The starting design is a 70-residue helical minibinder, modelled with its first helix, the end of its second helix and the following loop against thioredoxin from a Lentisphaerota bacterium.

Target sequence: MASIKEWDVKSFEEATASGVALVDFFAVWCGPCKMMMSVLEEAVAEFDESQVKVGKINIDECRELAVQYGIRTIPTFILFKDGQVADKLIGVQSRKALTNMIAGALE

Starting binder: PSEDELYAMIFSKALRVYKILKDIIKNSDNEEKKRKAKEILKDFQNIPIEDLSLKFVNRFLRLVEELKNQ

This is the structural model for those sequences.
């Protein structure tokens, strides 16, 4: 069962370098981000850790990543496949949108 | 000022609002001050992100700085 890990710049780079990885960009002051954490937990529970690596990035602690990926709205979900951005969802999302995003990358 | 600088400023000020409120809630001996801080934090965290602007965050920053100094 996949779980959500908090990443720093190094672990983000390691996790997204290959395979399928989903990144949740958030901030502690963001109410919608907290709500979406529960939704994301439900969505990723449908997948195994061998299928997808899931992490979250605190934009206030990892500002260089927030700048690099142009984060102007939070939460923002970026899917990586084989080291490259494959999909992006901005703002509040349904559990189904998140599971479809992951499932699409796994086929 | 670029858009990247604008959003960095908004996000930085949002963090400051949050930190001031959390500090009051955790460390103040004034129960009324703590109650007000909890109410402001709830309001701030419930702002839709698309509505979070420099104007809104500056308004909250002024509010929490005034509360801090009471």
């Amino acid at each position: 069962m996949a779980s959500i890990k908090e990443w720093d710049v190094k672990s983000f780079e390691e996790a997204t370098a290959s395979g399928v990885a989903l990144v949740d960009f958030f901030a502690v002051w963001c109410g919608p981000c907290k709500m979406m954490m529960s939704v994301l937990e439900e969505a990723v529970a449908e997948f195994d850790e061998s299928q997808v690596k899931v992490g979250k990035i605190n934009i206030d602690e990892c500002r260089e990543l927030a700048v690099q990926y142009g984060i102007r709205t939070i939460p923002t979900f970026i899917l990586f496949k084989d080291g490259q951005v494959a999909d992006k969802l901005i703002g509040v999302q349904s559990r189904k949108a998140l599971t479809n995003m992951i499932a699409g990358a796994l086929e | 000022p670029s858009e990247d600088e604008l959003y960095a400023m908004i996000f930085s000020k949002a963090l400051r609002v949050y930190k001031i409120l959390k500090d009051i809630i955790k460390n103040s001996d004034n129960e009324e001050k703590k109650r007000k801080a909890k109410e402001i934090l709830k309001d701030f965290q419930n702002i839709p992100i698309e509505d979070l602007s420099l104007k809104f965050v500056n308004r909250f920053l002024r509010l929490v700085e005034e509360l801090k100094n009471q």

Binder residues Phe11, Ala14, Leu15, Tyr18 and Leu52 gather around the target's loop residue Trp29, while binder Glu3, Asp4, Tyr7 and Phe11 meet target Arg72. Binder Gln45 and Ile49 lie along the loops bearing these two target residues. Every structure and shift in binding here comes from a computational model judging predicted interfaces, and none is measured. Each design alters the incumbent, the best binder so far.

The first design carries p.Tyr7Phe and p.Phe11Lys, and its predicted grip on the target is far looser than before. Both binder rings lay against target Arg72, with Phe11 also touching target Trp29 and Ile59, and now no reliable pose emerges. A lysine in that greasy patch, beside an arginine, is a plausible cause, though it is not tested alone.

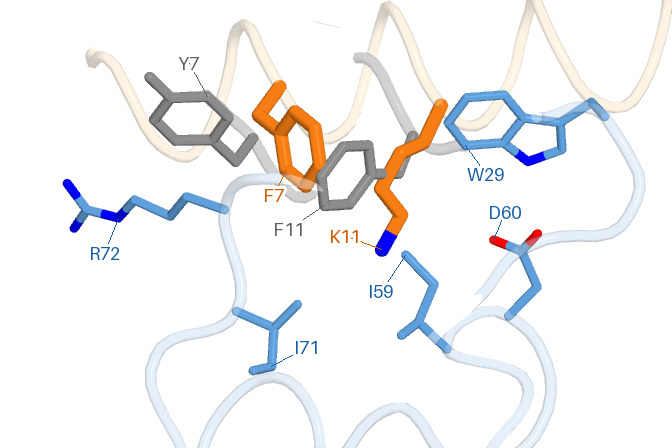
p.Phe11Lys and p.Tyr7Phe, with old side chains gray, new ones orange, and target Trp29, Ile59, Asp60, Ile71 and Arg72 blue. These views use one predicted model apiece and draw its polar contacts as dashes; only those that persist from model to model count as bonds in the text.

With p.Gln45Met introduced in helix 2, computed affinity rises. The glutamine hydrogen-bonded to the backbone of target Val28. Methionine gives that up but rests against target Trp29, Gly31 and Lys34, keeping the main-chain hydrogen bond to Gly31. A flexible nonpolar chain appears to suit this surface better than an amide, and this design becomes the incumbent.

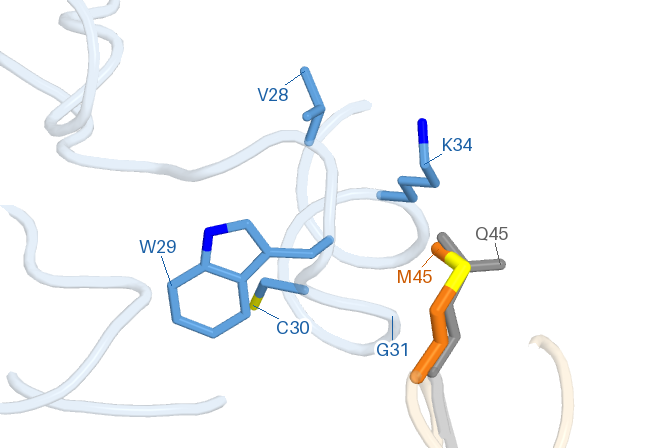
p.Gln45Met beside target Val28, Trp29, Gly31 and Lys34.

Swapped into the incumbent, p.Ala8Gln severely impairs modelled binding. The alanine, on helix 1, had no lasting contact with the target, and the variant cannot be placed with confidence. No lost contact at this position explains the drop, and the change is set aside.

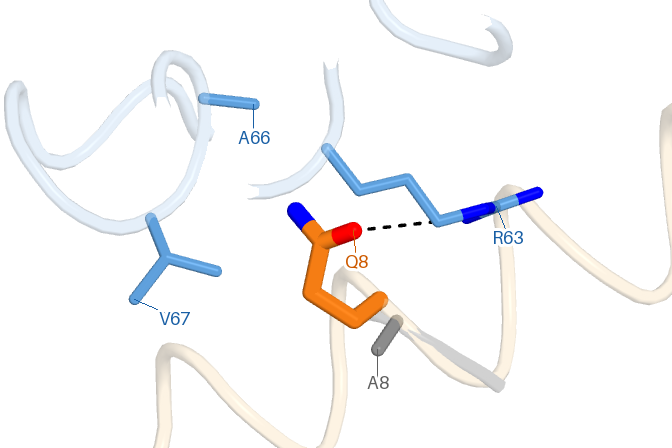
p.Ala8Gln near target Arg63, Ala66 and Val67.

The variant combining p.Glu3Pro, p.Leu15His and p.Ile49Thr is predicted to grip more tightly. Binder position 3 loses its salt bridge to target Arg72 and now only grazes it, while His15 keeps the leucine's contacts with target Trp29 and Asp60. In the binder loop, Thr49 trades target Thr73 for Trp29, stays against Ile74 and adds a hydrogen bond to its backbone. Binder Met45 stops packing against target Gly31. The new bond and a polar ring beside the aspartate could both help, but the credit cannot be divided. All three changes carry forward.

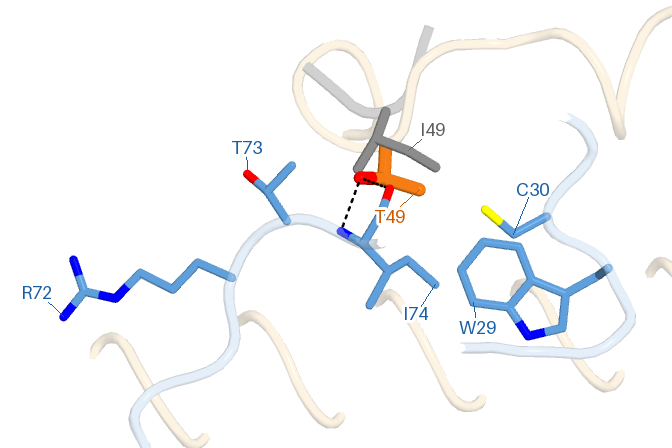
p.Ile49Thr among target Trp29, Cys30, Thr73 and Ile74.

With p.Tyr18Phe, p.Thr49Ser and p.Glu50Leu introduced, expected affinity falls steeply. Binder Phe18 still covers target Val28 and Trp29, and position 50 still only brushes target Thr73. Ser49 keeps the bond to target Ile74 but loses the packing against it and Trp29. That suggests threonine's methyl group matters, although the missing tyrosine hydroxyl or glutamate charge may contribute.

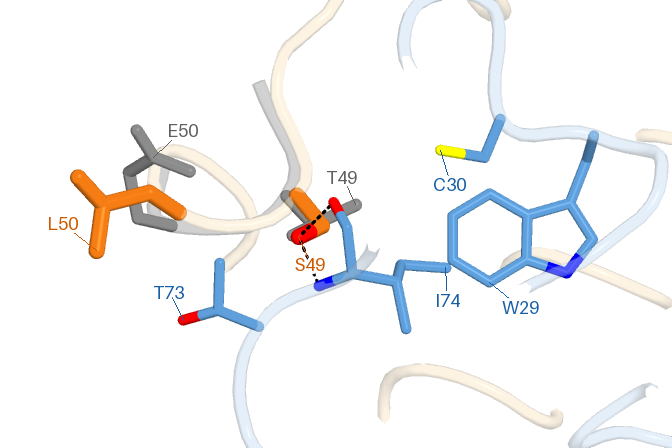
p.Thr49Ser and p.Glu50Leu with target Trp29, Thr73 and Ile74.

Made on the incumbent, p.Asp4Ala leaves predicted binding about the same. The salt bridge to target Arg72 goes, but the alanine meets target Val67 and binder Tyr7 gains a hydrogen bond to the arginine. These exchanges may cancel out, and the incumbent keeps Asp4.

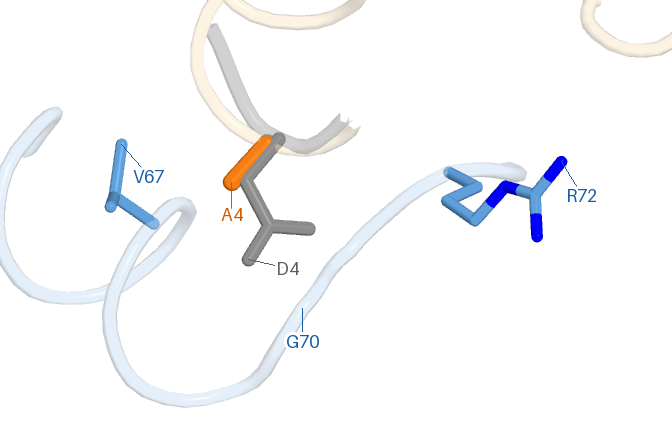
p.Asp4Ala near target Val67, Gly70 and Arg72.

The design with p.Phe11Tyr, p.Ala14Leu and p.Leu52Phe has a much looser modelled grip. All three original side chains touched target Trp29, and all three replacements are larger. No trustworthy pose remains, so crowding around the tryptophan is a reasonable inference, with no single change to blame.

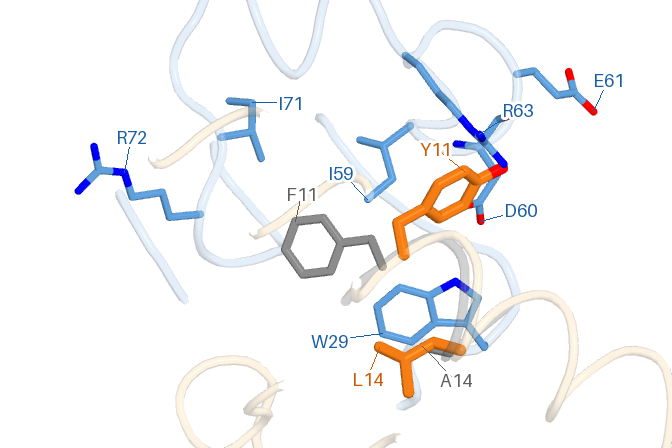
p.Phe11Tyr and p.Ala14Leu laid onto the earlier pose, with target Trp29, Ile59, Asp60 and Arg72.

With p.Met45Asp introduced, computed affinity drops sharply. The methionine lay against target Trp29 and bonded through its backbone to target Gly31, whereas the variant finds no convincing placement. A short, charged side chain probably cannot replace that nonpolar contact and is costly to strip of water.

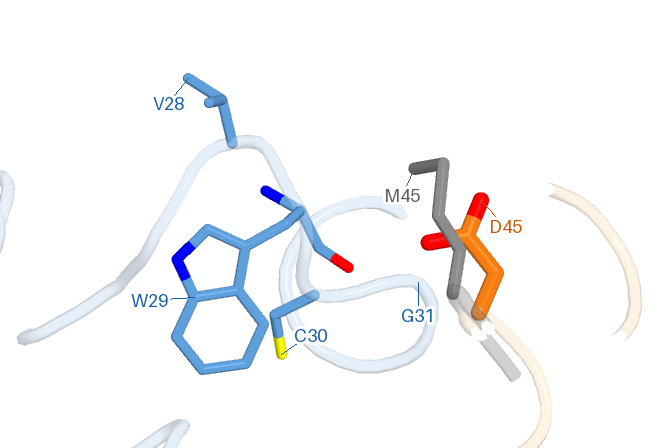
p.Met45Asp overlaid on the earlier pose, beside target Val28, Trp29, Cys30 and Gly31.

Swapped in together, p.Tyr7Ala, p.Phe44Leu and p.Glu50Ala do not appreciably alter predicted binding. Binder Ala7 still meets target Arg72, and binder Pro3 now settles against it too. Leu44 gains a glancing contact with target Trp29, and position 50 stays marginal at target Thr73. Little moves at the interface, and the set is not adopted.

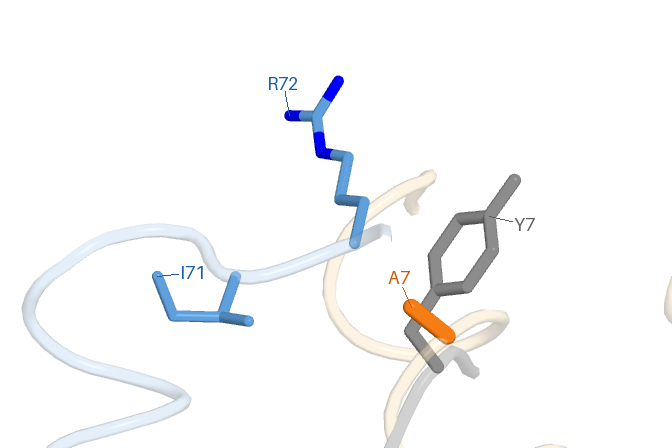
p.Tyr7Ala beside target Ile71 and Arg72.

The variant pairing p.Ala8Gln with p.Glu65Arg has a tighter computed grip and becomes the incumbent. Unlike the alanine, binder Gln8 reaches target Val67 and hydrogen-bonds to the backbone of target Ile71. Position 65, on binder helix 3, makes no steady target contact with either side chain. The glutamine looks useful, yet alone it fared very poorly on an earlier incumbent. The difference could lie with Arg65 or with the intervening changes at binder positions 3, 15 and 49.

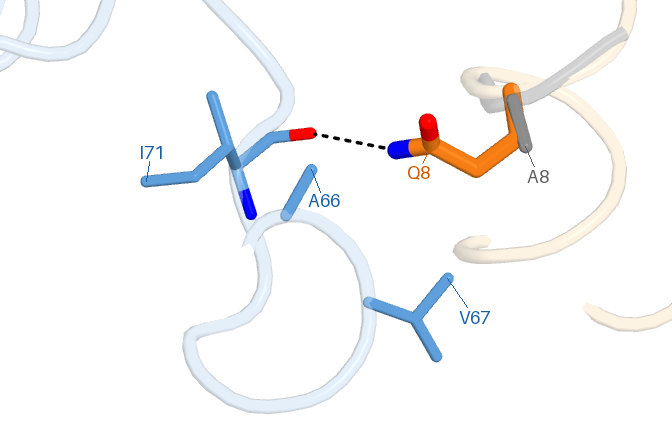
p.Ala8Gln with target Ala66, Val67 and Ile71.

With p.Tyr7Phe introduced, predicted affinity holds steady, and the incumbent stands. Either ring rests on target Arg72. Binder Gln8 loses its bond to target Ile71 at no evident cost, so that bond may not be essential. The result also points to Lys11 as the likelier trouble in the first design.

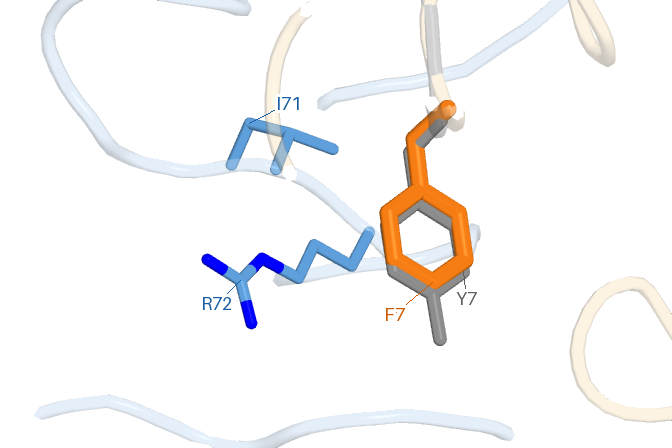
p.Tyr7Phe next to target Ile71 and Arg72.

Swapped into the incumbent, p.His15Leu greatly weakens modelled binding. The histidine sat against target Trp29 and Asp60, and the variant has no dependable pose. A polar ring plausibly suits a spot between an indole and a carboxylate. Leucine made the same contacts in the starting design, however, so the penalty may depend on the other changes since.

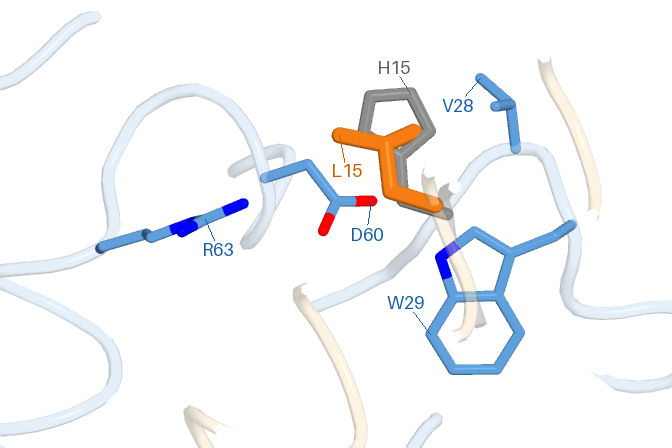
p.His15Leu laid onto the earlier pose, near target Val28, Trp29, Asp60 and Arg63.

The p.His15Ala and p.Thr49Ile variant's expected grip is far looser. Binder Ala15 scarcely reaches target Trp29 and Asp60. Ile49 contacts target Trp29, Thr73 and Ile74 but has no hydroxyl to bond with the Ile74 backbone, and binder Gln8 loses its bond to target Ile71. Thinner packing and lost polar anchoring may both contribute.

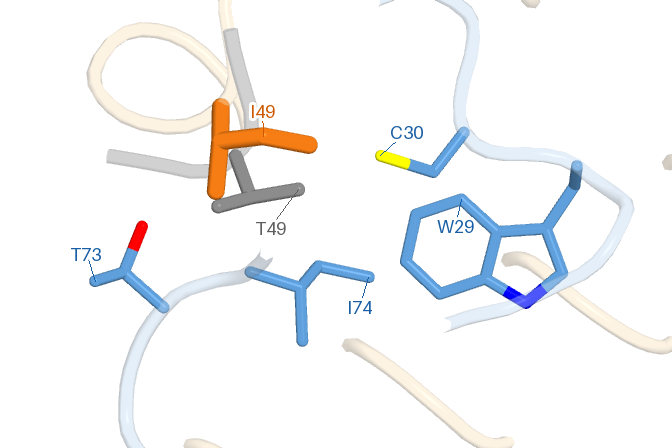
p.Thr49Ile among target Trp29, Cys30, Thr73 and Ile74.

With p.Pro3Val, p.Tyr7His and p.Leu52Gly introduced, computed affinity falls a long way. Binder Pro3 had skimmed target Arg72, Tyr7 had leaned on it, and Leu52 had covered target Trp29, but the new pose is too uncertain to read. Glycine removes that cover and may loosen the binder loop, making it a natural suspect.

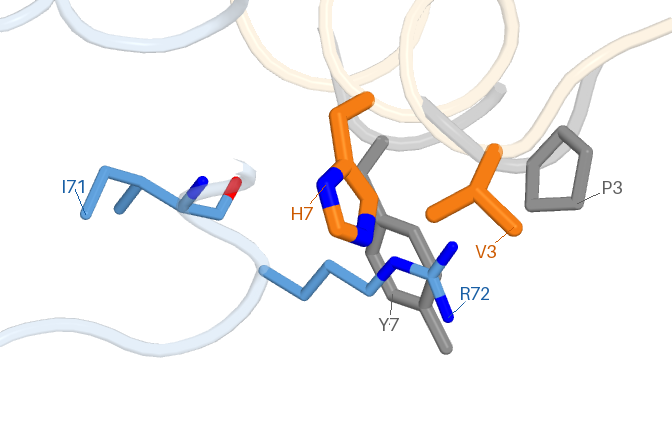
p.Tyr7His and p.Pro3Val overlaid on the earlier pose, with target Ile71 and Arg72.

On its own, p.Tyr7His makes little difference to predicted binding and is not kept. Histidine lies against target Arg72 as tyrosine did. This shifts suspicion in the previous design toward the changes at binder positions 3 and 52.

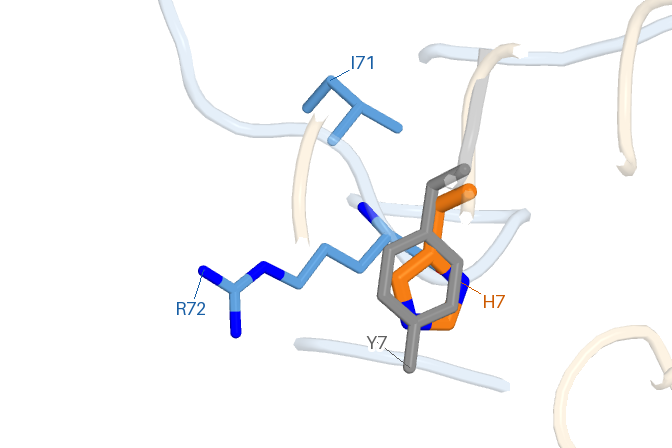
p.Tyr7His beside target Ile71 and Arg72.

The variant with p.Tyr7Asp and p.Tyr18Ile grips far more loosely in the model. Binder Tyr7 had met target Arg72 and Tyr18 had spanned target Val28 and Trp29, and no credible pose survives. Branched isoleucine may be a poor substitute for a broad ring, though the aspartate could also be responsible, despite the nearby arginine.

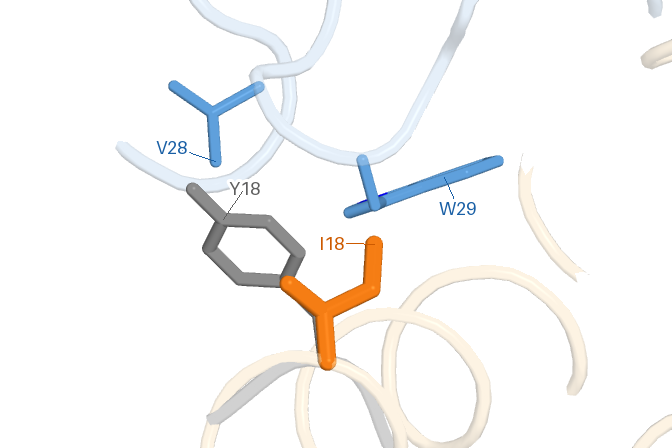
p.Tyr18Ile laid onto the earlier pose, against target Val28 and Trp29.

With p.Tyr7Glu, p.Thr49Arg and p.Leu52Asn introduced, predicted affinity plunges. The binder cannot be reliably positioned, so any pairing of Glu7 with target Arg72 is unknown. Arginine is probably too bulky for threonine's niche at target Trp29 and Ile74, and asparagine puts an amide where leucine touched the tryptophan. Their effects cannot be separated.

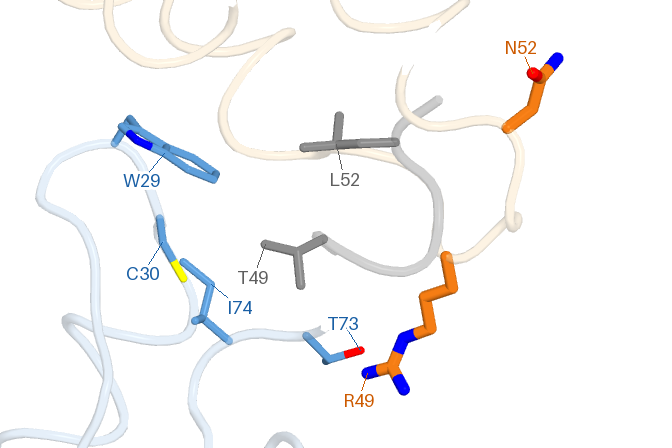
p.Thr49Arg and p.Leu52Asn overlaid on the earlier pose, with target Trp29, Thr73 and Ile74.

Swapped into the incumbent, p.Gln8Asp and p.Leu52Ala badly impair computed binding. Binder Gln8 had reached target Val67 and Ile71, and Leu52 had met target Trp29, while the variant has no well-defined pose. Both replacements are shorter and may fall short of those partners, and aspartate also brings charge toward a valine.

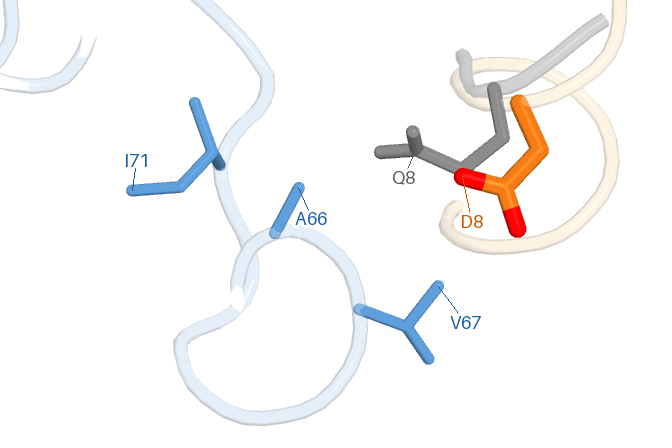
p.Gln8Asp laid onto the earlier pose, near target Ala66, Val67 and Ile71.

The p.Tyr7Ala variant's predicted grip is tighter than before, and it becomes the incumbent. Alanine touches target Arg72 just as tyrosine did, so the contact alone does not explain the gain. A small, helix-favoring residue may let helix 1 seat more comfortably. The same change gave no gain earlier, with two companions and on a different incumbent.

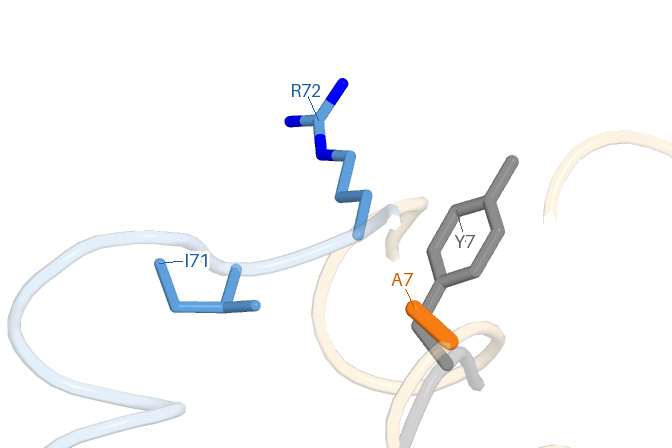
p.Tyr7Ala with target Ile71 and Arg72.

That design is the best overall, with a confidently modelled interface and far stronger predicted binding than the start. It carries p.Glu3Pro, p.Tyr7Ala, p.Ala8Gln, p.Leu15His, p.Gln45Met, p.Ile49Thr and p.Glu65Arg.

Final binder: PSPDELAQMIFSKAHRVYKILKDIIKNSDNEEKKRKAKEILKDFMNIPTEDLSLKFVNRFLRLVRELKNQ

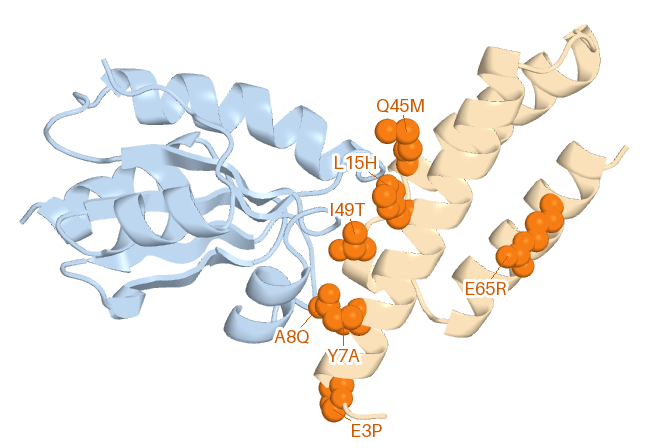
The final complex, with the target pale blue, the binder pale orange and side chains that differ from the start as orange spheres.

The predictions favor a binder that encloses target Trp29 in a close-fitting, largely nonpolar pocket, formed here by Phe11, Ala14, His15, Tyr18, Met45, Thr49 and Leu52. Single changes support flexible, nonpolar methionine at 45 and histidine over leucine at 15, beside target Asp60. Combined changes suggest keeping phenylalanine at 11, a small residue at 14, tyrosine at 18 and leucine at 52. They also point to threonine at 49, which both packs and bonds to the backbone of target Ile74.

Near target Arg72 the predictions are more permissive. Binder position 7 accepts several rings but does best as alanine in the final setting, and the Asp4 salt bridge can be traded away. Binder Gln8 extends the interface to target Val67 and Ile71, though its value depends on context. The designs to avoid, by these predictions, are those that put charge into the pocket around target Trp29, enlarge several of its walls at once, or cut back the side chains that line it.